# Shaping a Nanobody Against a LysM Domain Protein

A lone arginine is the only charged residue in a largely helical patch of tyrosines, other aromatic rings and small polar groups. This patch, on a LysM domain protein from Lactobacillales, was the site for a nanobody design. All structures were generated by a model, and all binding effects were predicted from them rather than measured.

Target sequence: MTPAATTQASTTTTATAATTSSSKEWIAQKESGGSYTATNGQLIGRYQLSASYLNGDYSAANQEKVADQYVTSRYGSWDAAKSFWLSNGWY

Starting nanobody: QVQLVQSGGGLVQAGGSLRLSCAASVRISSNYDMGWYRQAPGKQRELVADITSDGRTGYADSGKGRFTISRDNAKNTVYLQMNRLKPEDTAVYYCHAMDVSNLTDTAWGQGTQVTVSS

This is the structural model for those sequences.
């Protein structure tokens, strides 16, 4: 039978994975397929940020922080960043 | 620390052209991404065009094909050439610099009015 027990595990994770901006996740998928380890020349990680922006710290946590800073400083929001990406093929 | 001084702008008839300039007080060549933004009354400020420290350019749909951003590193100056201007381009235009090694270290120019009459 369909086990009712598996529904309990899913309730513990109603959490927070859904808190990521949909435009941020869209860009991550376009840039790297979501991979923190993707590289393309000087472009590093999940958001394909310039290595210089990361200042030698390629950890997932720093990639998340620097991506938010980059987008905020440059576009103001991830929604605006996505619009720019659609127009240019990069952000 | 970085000070950006804008020039150009003004009133122009629809279909006309303007060139905006943005001169920096310090060397901006390989360390800064530069951009032009605009804000019309009652609207949020929006990115119009940018040029990265390594020379890559991008444009918002609103100006794509009509606007050209460029940089003259010898003069420490960034330009926005705006052609075939429309009344919808009327806004205050701002130059922006972002330090590529500290992305929260940013500077804005003072703003310049562009008014396109029909």
């Amino acid at each position: 039978m369909t086990p009712a027990a598996t529904t309990q595990a899913s309730t513990t994770t109603t959490a927070t994975a859904a808190t990521t901006s949909s435009s941020k996740e869209w860009i991550a998928q376009k840039e790297s397929g979501g991979s923190y380890t993707a590289t393309n020349g000087q472009l590093i990680g999940r958001y394909q940020l310039s290595a210089s922006y990361l200042n030698g710290d390629y950890s997932a946590a720093n990639q998340e922080k620097v991506a938010d800073q980059y987008v905020t400083s440059r576009y103001g929001s991830w929604d605006a960043a996505k619009s720019f990406w659609l127009s240019n093929g990069w952000y | 620390q970085v000070q950006l001084v804008q020039s150009g702008g003004g009133l122009v008839q629809a279909g006309g052209s303007l060139r905006l300039s943005c001169a920096a007080s310090v060397r901006i060549s390989s360390n800064y991404d530069m951009g032009w933004y605009r804000q019309a009354p009652g609207k949020q400020r929006e990115l119009v065009a940018d040029i990265t420290s390594d020379g890559r350019t991008g444009y918002a749909d609103s100006g794509k094909g009509r606007f050209t951003i460029s940089r003259d590193n010898a003069k420490n100056t960034v330009y926005l050439q705006m052609n075939r201007l429309k009344p919808e381009d009327t806004a205050v235009y701002y130059c922006h610099a972002m330090d590529v090694s500290n992305l929260t270290d940013t500077a804005w120019g003072q703003g310049t009015q562009v008014t396109v009459s029909s």

Each step mutated the template, the best nanobody so far, and was compared with it. Numbering runs sequentially along each chain and follows no antibody scheme.

## Step 1: S101N and L103Y

These CDR3 mutations introduced an amide and an aromatic ring. The starting nanobody could not be placed reliably on the target, so neither old residue had known partners. The variant scored about level with the template and was set aside. Its placement remained just as uncertain.

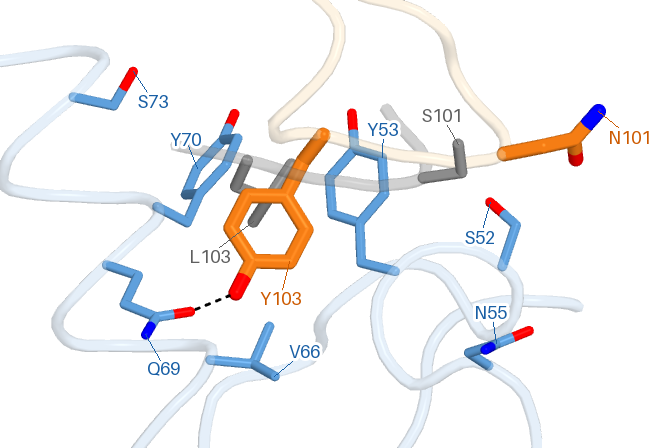
S101N and L103Y near target Y53, N55 and Q69, with old side chains gray, new ones orange and target residues blue. These views use one predicted model apiece and draw its polar contacts as dashes; the discussion ignores those that don't recur across predictions.

## Step 2: D33T and T57S

D33T removed a negative charge from CDR1, and T57S removed a methyl group from CDR2. Neither position had established contacts. The pair scored below the template and was dropped. With no dependable pose, the cause was unclear.

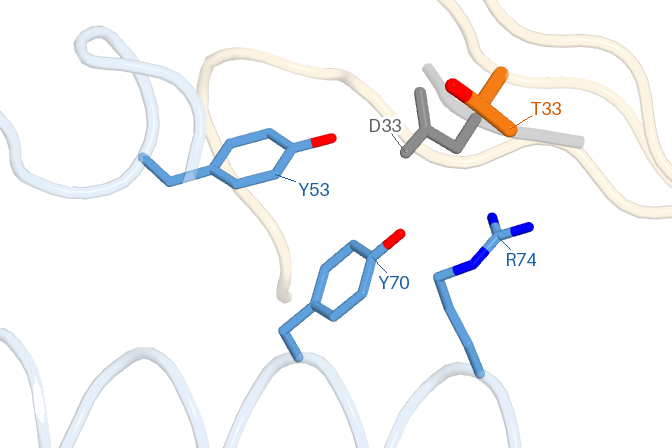
D33T beside target Y53, Y70 and R74.

## Step 3: D33N and S101R

D33N neutralized the CDR1 aspartate while keeping its shape, and S101R added a positive charge to CDR3, again without known partners. This variant also fell below the template and lacked a reliable pose. Both declines involved losing D33, hinting that its charge mattered, though each included a second mutation.

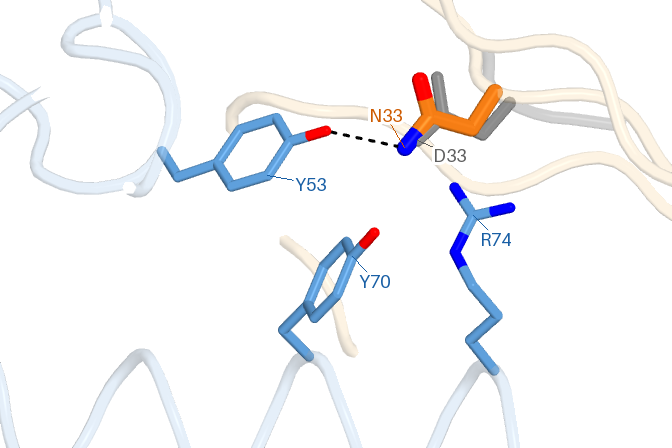
D33N with target Y53, Y70 and R74.

## Step 4: H96T and V100H

In the still unplaced CDR3, one histidine was removed and another introduced. The variant scored on a par with the template, which was retained. T96 made no lasting contact, while H100 hydrogen-bonded to target S52 and lay against both S52 and Y53. Those contacts brought no predicted advantage.

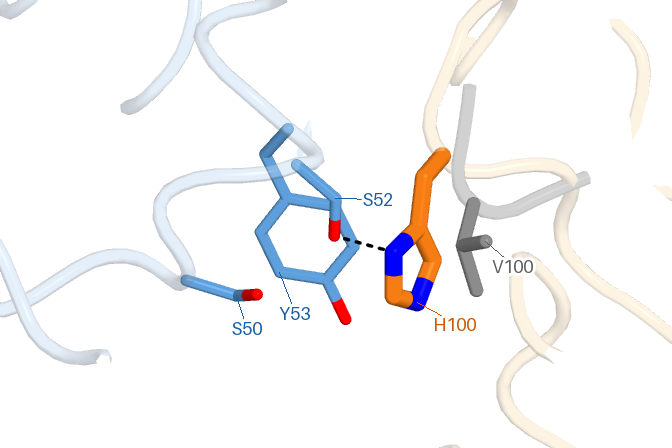
V100H near target S50, S52 and Y53.

## Step 5: M98I and L103Q

M98I put a branched side chain in place of a flexible one, and L103Q made a hydrophobic CDR3 position polar. Neither old residue had defined contacts. The pair scored above the template and replaced it.

The nanobody now had a discernible pose. I98 rested against target S73 and R74, while Q103 lay along target Q69 and Y70 and hydrogen-bonded to R74. Together they probably anchored the loop, since arginine offers both a hydrocarbon stem for packing and a tip that donates hydrogen bonds.

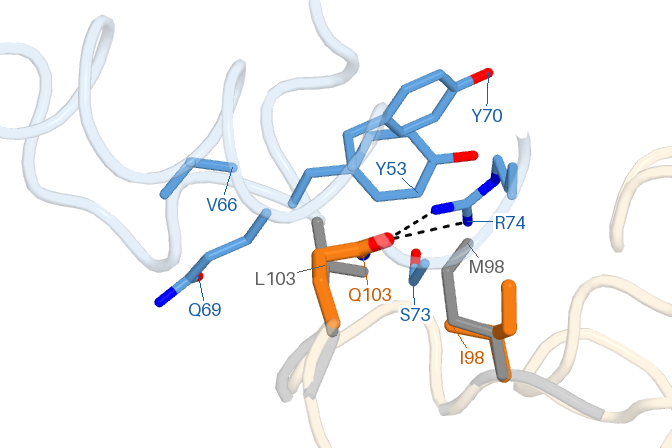
M98I and L103Q against target Q69, Y70, S73 and R74.

## Step 6: G58K and Y59T

In CDR2, G58 had only grazed target F84, N88 and W90, while Y59 formed a backbone hydrogen bond to N88. With lysine and threonine in their places, the design scored above the template and was carried forward.

K58 lay against target W90, which T59 just brushed. The interface also shifted: nanobody D33, L47 and A60 gained packing against target Y53, W90 and F84, respectively, while nanobody D50 left F84, and T52 and R56 left W90. Lysine's long chain suits an indole face, but the wider rearrangement may have mattered as much.

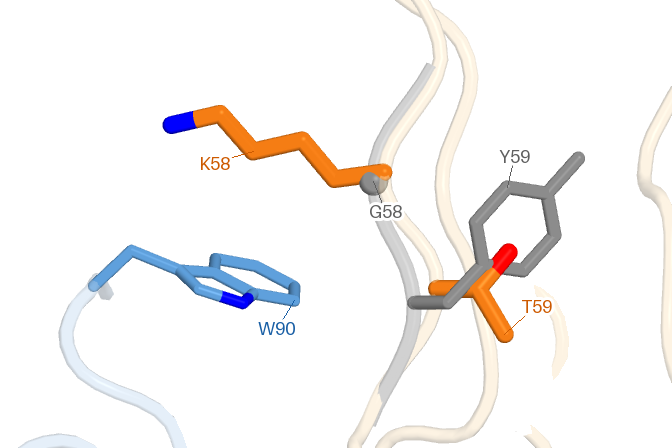
G58K and Y59T beside target W90, with the old binder laid onto the new pose.

## Step 7: D50W, D54N and I98Y

Two large aromatics and an amide were introduced. In the template, D50 skimmed target W90, D54 hydrogen-bonded to target Q42, and I98 leaned on target R74. The variant scored far below the template and was discarded. It could no longer be placed reliably, perhaps because one or both rings crowded the interface.

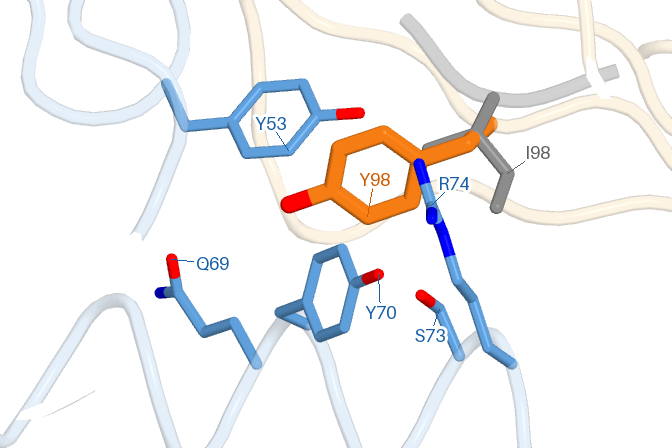
I98Y near target Y70, S73 and R74.

## Step 8: T52R, D54N and R56T

Of these CDR2 positions, only D54 had a steady contact, its hydrogen bond to target Q42. The combination scored above the template and took its place.

R52 reached target Y53 and Y70 with hydrogen bonds, despite coming near the like-charged target R74. N54 and T56 made no consistent contacts. The arginine's reach was a plausible source of the gain, though it was not tested alone. The result also showed that D54N could be tolerated.

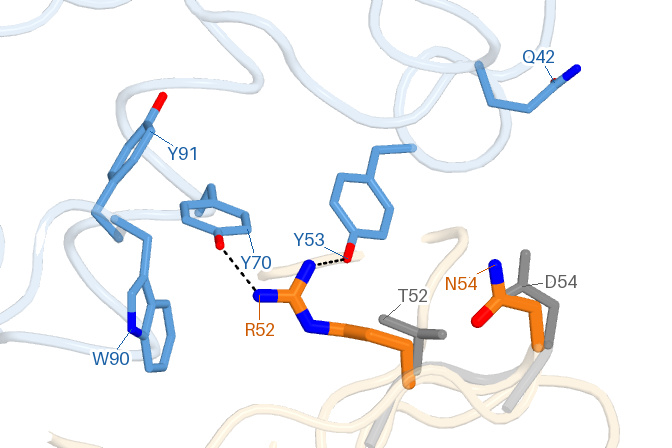
T52R and D54N with target Q42, Y53 and Y70.

## Step 9: R52I, S101R and T106F

R52 had hydrogen-bonded to target Y53 and Y70, the S101 backbone had bonded to target N55, and T106 had lightly touched target S73. The triple mutant landed far below the template and was rejected. No dependable pose survived. Isoleucine cannot replace arginine's side-chain hydrogen bonds, but either bulky CDR3 addition could also have interfered.

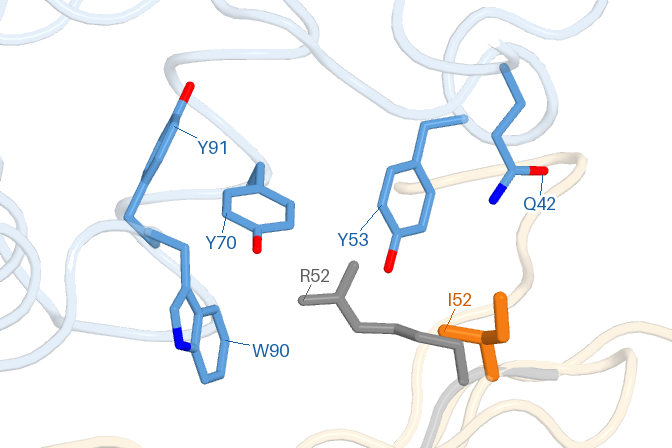
R52I near target Y53, Y70 and W90.

## Step 10: R52T and Q103L

Both positions reverted to their starting residues. R52 had bonded to target Y53 and Y70, while Q103 had packed against target Y53 and Q69 and bonded to R74. The reversion scored far below the template, which stayed.

T52 had no steady partner, and L103 made only packing contacts, with target Y53, V66 and Q69. Target R74 lost its salt bridge to nanobody D33 and its backbone bond to Y37, pairing with D50 instead. Nanobody L47 left target Y75, and H96 settled against target S73. Removing the two polar side chains apparently unsettled the surrounding network.

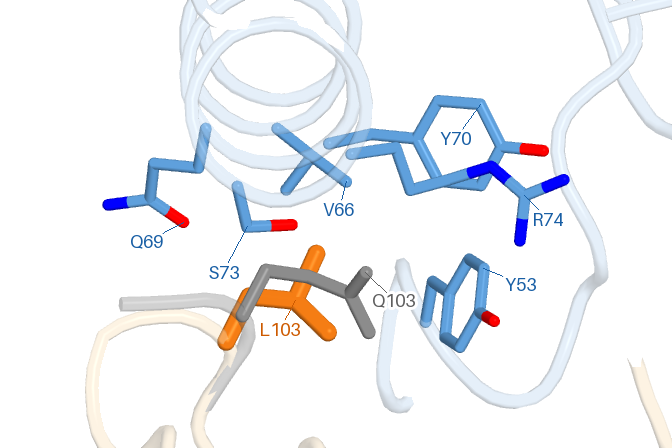
Q103L among target Y53, V66, Q69 and R74.

## Step 11: K58R and D105N

K58 had rested on target W90, whereas D105 in CDR3 had no persistent contact. The mutant scored above the template and succeeded it.

R58 kept the W90 packing and added hydrogen bonds to target Y70 and the backbone of Y91. N105 remained unengaged. Nanobody R52 lost its bond to target Y53 but also its unfavorable closeness to R74. The likeliest benefit was R58's flat guanidinium group, which can lie on a ring while donating hydrogen bonds in several directions.

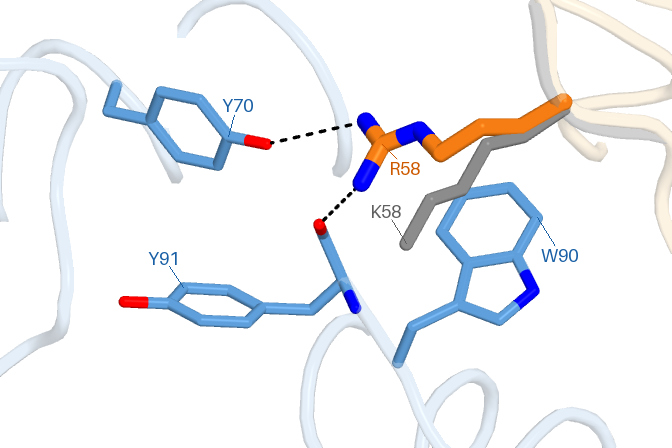
K58R with target Y70, W90 and Y91.

## Step 12: D50S and S101D

An acidic group was removed from CDR2 and another added to CDR3. D50 had made glancing contact with target W90, and S101 had bonded through its backbone to target N55. The variant scored far below the template and was not kept. Its pose became uncertain, which the old contacts did not readily explain.

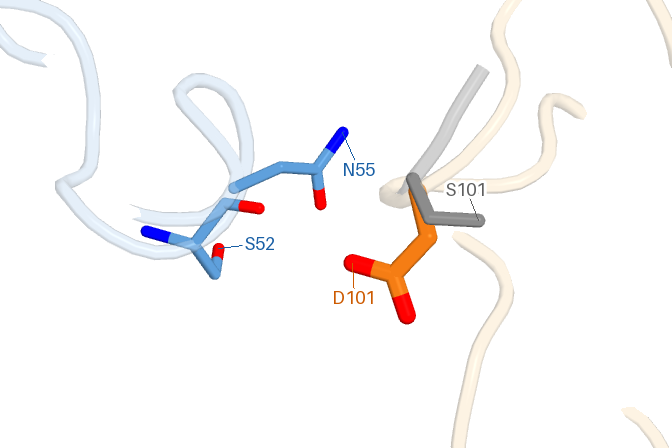
S101D near target S52 and N55, with the variant laid onto the earlier design's pose.

## Step 13: H96W, I98V and S101G

H96 had brushed target S73, I98 had covered target S73 and R74, and S101 had bonded to target N55. Replacing all three put the design far below the template, so it was dropped. It had no reliable placement. Tryptophan's bulk, valine's shorter reach or glycine's flexibility could each have disturbed CDR3.

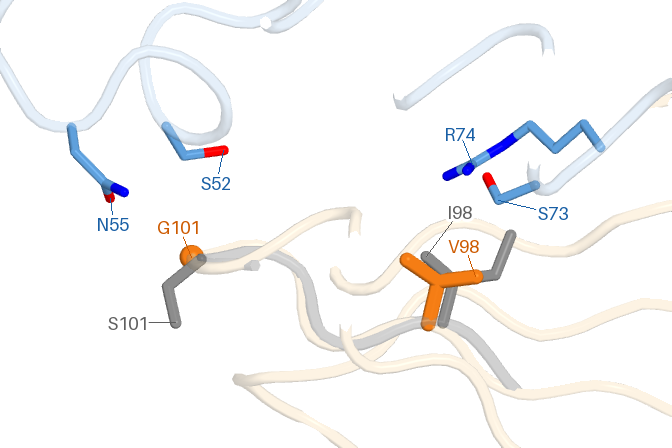
I98V and S101G with target S52, N55, S73 and R74.

## Step 14: N54V, H96F and I98A

N54 and H96 had only light contacts, with target Q42 and S73 respectively, whereas I98 sat against target S73 and R74. This variant scored far below the template and was also discarded.

V54 made no steady contact, and F96 packed against target R74, which A98 hardly reached. Nanobody Q103 gained packing with target Y70 but lost its bond to R74. That arginine now formed a salt bridge with nanobody D50 and lay near the positive R58. The new ring seemingly could not make up for the missing isoleucine.

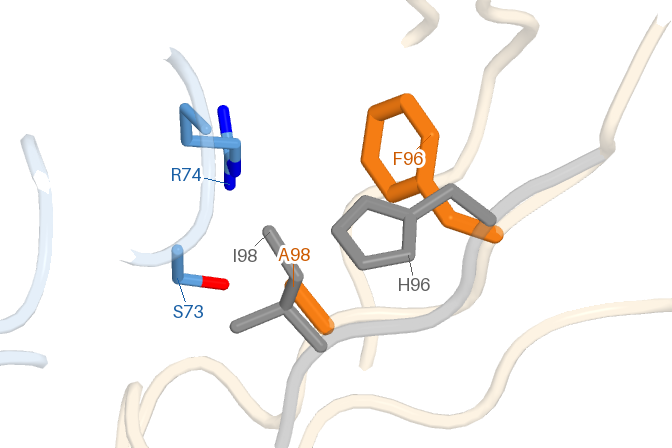
H96F and I98A beside target S73 and R74.

## Step 15: I98S and Q103L

Both old residues had engaged target R74, I98 by packing and Q103 by a hydrogen bond. The double mutant came in below the template, which remained in place.

S98 only grazed target S73, and L103 packed against target Y53, Q69 and Y70. Nanobody V100 left target S52, D50 paired with target R74, and R52 regained both its bond to target Y53 and its closeness to R74. Losing two CDR3 contacts with R74 probably outweighed these additions.

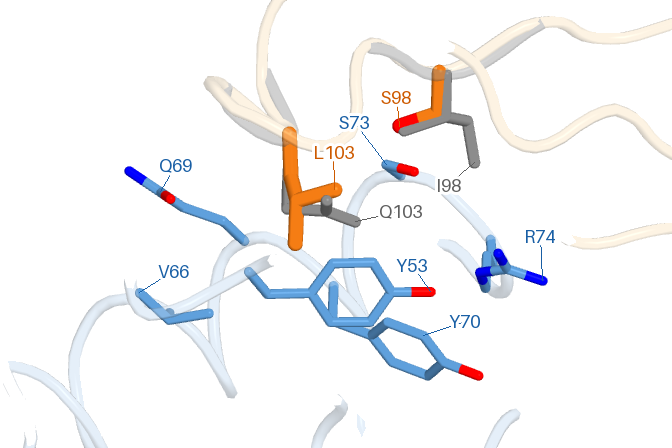
I98S and Q103L near target Y53, Q69, S73 and R74.

## Step 16: R58K, Q103F and T104S

R58 had linked target Y70, W90 and Y91, Q103 had bonded to target R74, and T104 had rested on target Q69. The result scored far below the template and was rejected.

K58 kept only the W90 packing, F103 packed against target Y53, Q69 and Y70, and S104 disengaged. Nanobody Y37 lost packing with target R74, V100 with target S52, and S101 lost its bond to target N55. Nanobody D33 and the like-charged R52 drew closer to target R74. Added aromatic surface appeared to be a poor substitute for the missing hydrogen bonds.

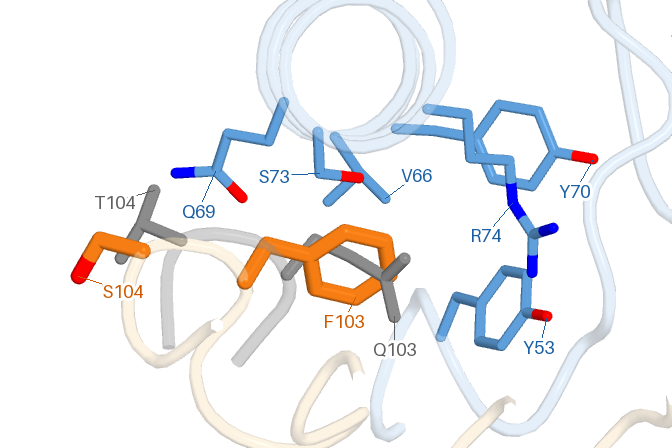
Q103F and T104S against target Y53, Q69, Y70 and R74.

## Step 17: S30D, T59Y and Q103L

S30 in CDR1 had no steady partner, T59 brushed target W90, and Q103 bonded to target R74. Scoring far below the template, this variant was left behind.

D30 stayed unengaged and Y59 still only skimmed target W90. L103 packed against target Y53, Q69 and Y70 and made a backbone bond to S73. Target R74 again exchanged nanobody D33 for D50 and approached R58, while nanobody L47 left target Y75 and I98 left S73. Losing the glutamine was the likeliest cause, given its part in similar declines.

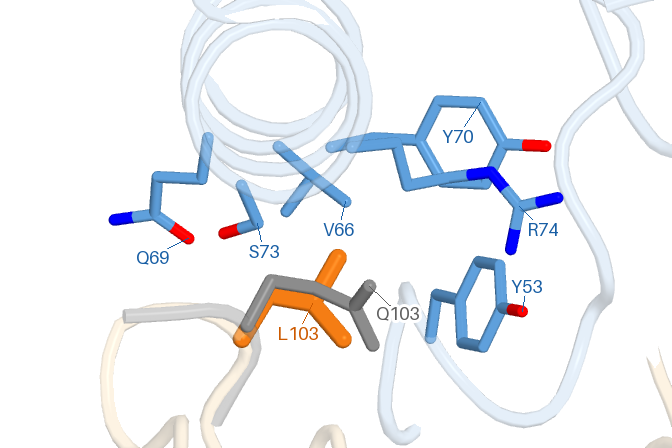
Q103L with target Y53, Q69, Y70, S73 and R74.

## What the predictions favor

The best design came from step 11. It carried T52R, D54N, R56T, G58R, Y59T, M98I, L103Q and D105N, scored far above the starting nanobody, and had a confidently modelled interface.

Final nanobody: QVQLVQSGGGLVQAGGSLRLSCAASVRISSNYDMGWYRQAPGKQRELVADIRSNGTTRTADSGKGRFTISRDNAKNTVYLQMNRLKPEDTAVYYCHAIDVSNQTNTAWGQGTQVTVSS

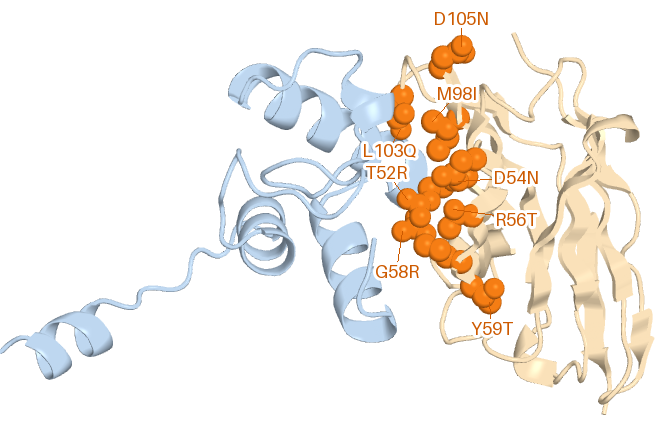
The final complex, with the target pale blue, the binder pale orange and side chains that differ from the start as orange spheres.

The predictions favored surrounding target R74 with complementary nanobody groups: an acid at 33, tyrosine at 37 bonding to its backbone, isoleucine at 98 for packing, and glutamine at 103 for a hydrogen bond. Around target W90, they favored arginine at nanobody position 58, which also bonded to target Y70 and Y91. Framework L47 covered target Y75, F84 and W90, supported by A60 on target F84 and D61 on target N88. Compact CDR3 residues completed the interface, with V100 on target S52 and Y53, S101 on target N55, and T104 on target Q69.

Because mutations came in groups, the cautions are inferences. The predictions argued against hydrophobic residues at nanobody position 103, smaller or aromatic residues at 98, large rings at 96, and removing the charge at 33 or the arginine at 52. A salt bridge from nanobody D50 to target R74 was no reassurance, as it arose only in variants that scored below their template. Despite its many rings, this site was predicted to prefer well-placed hydrogen bonds and closely fitted packing over added hydrophobic bulk.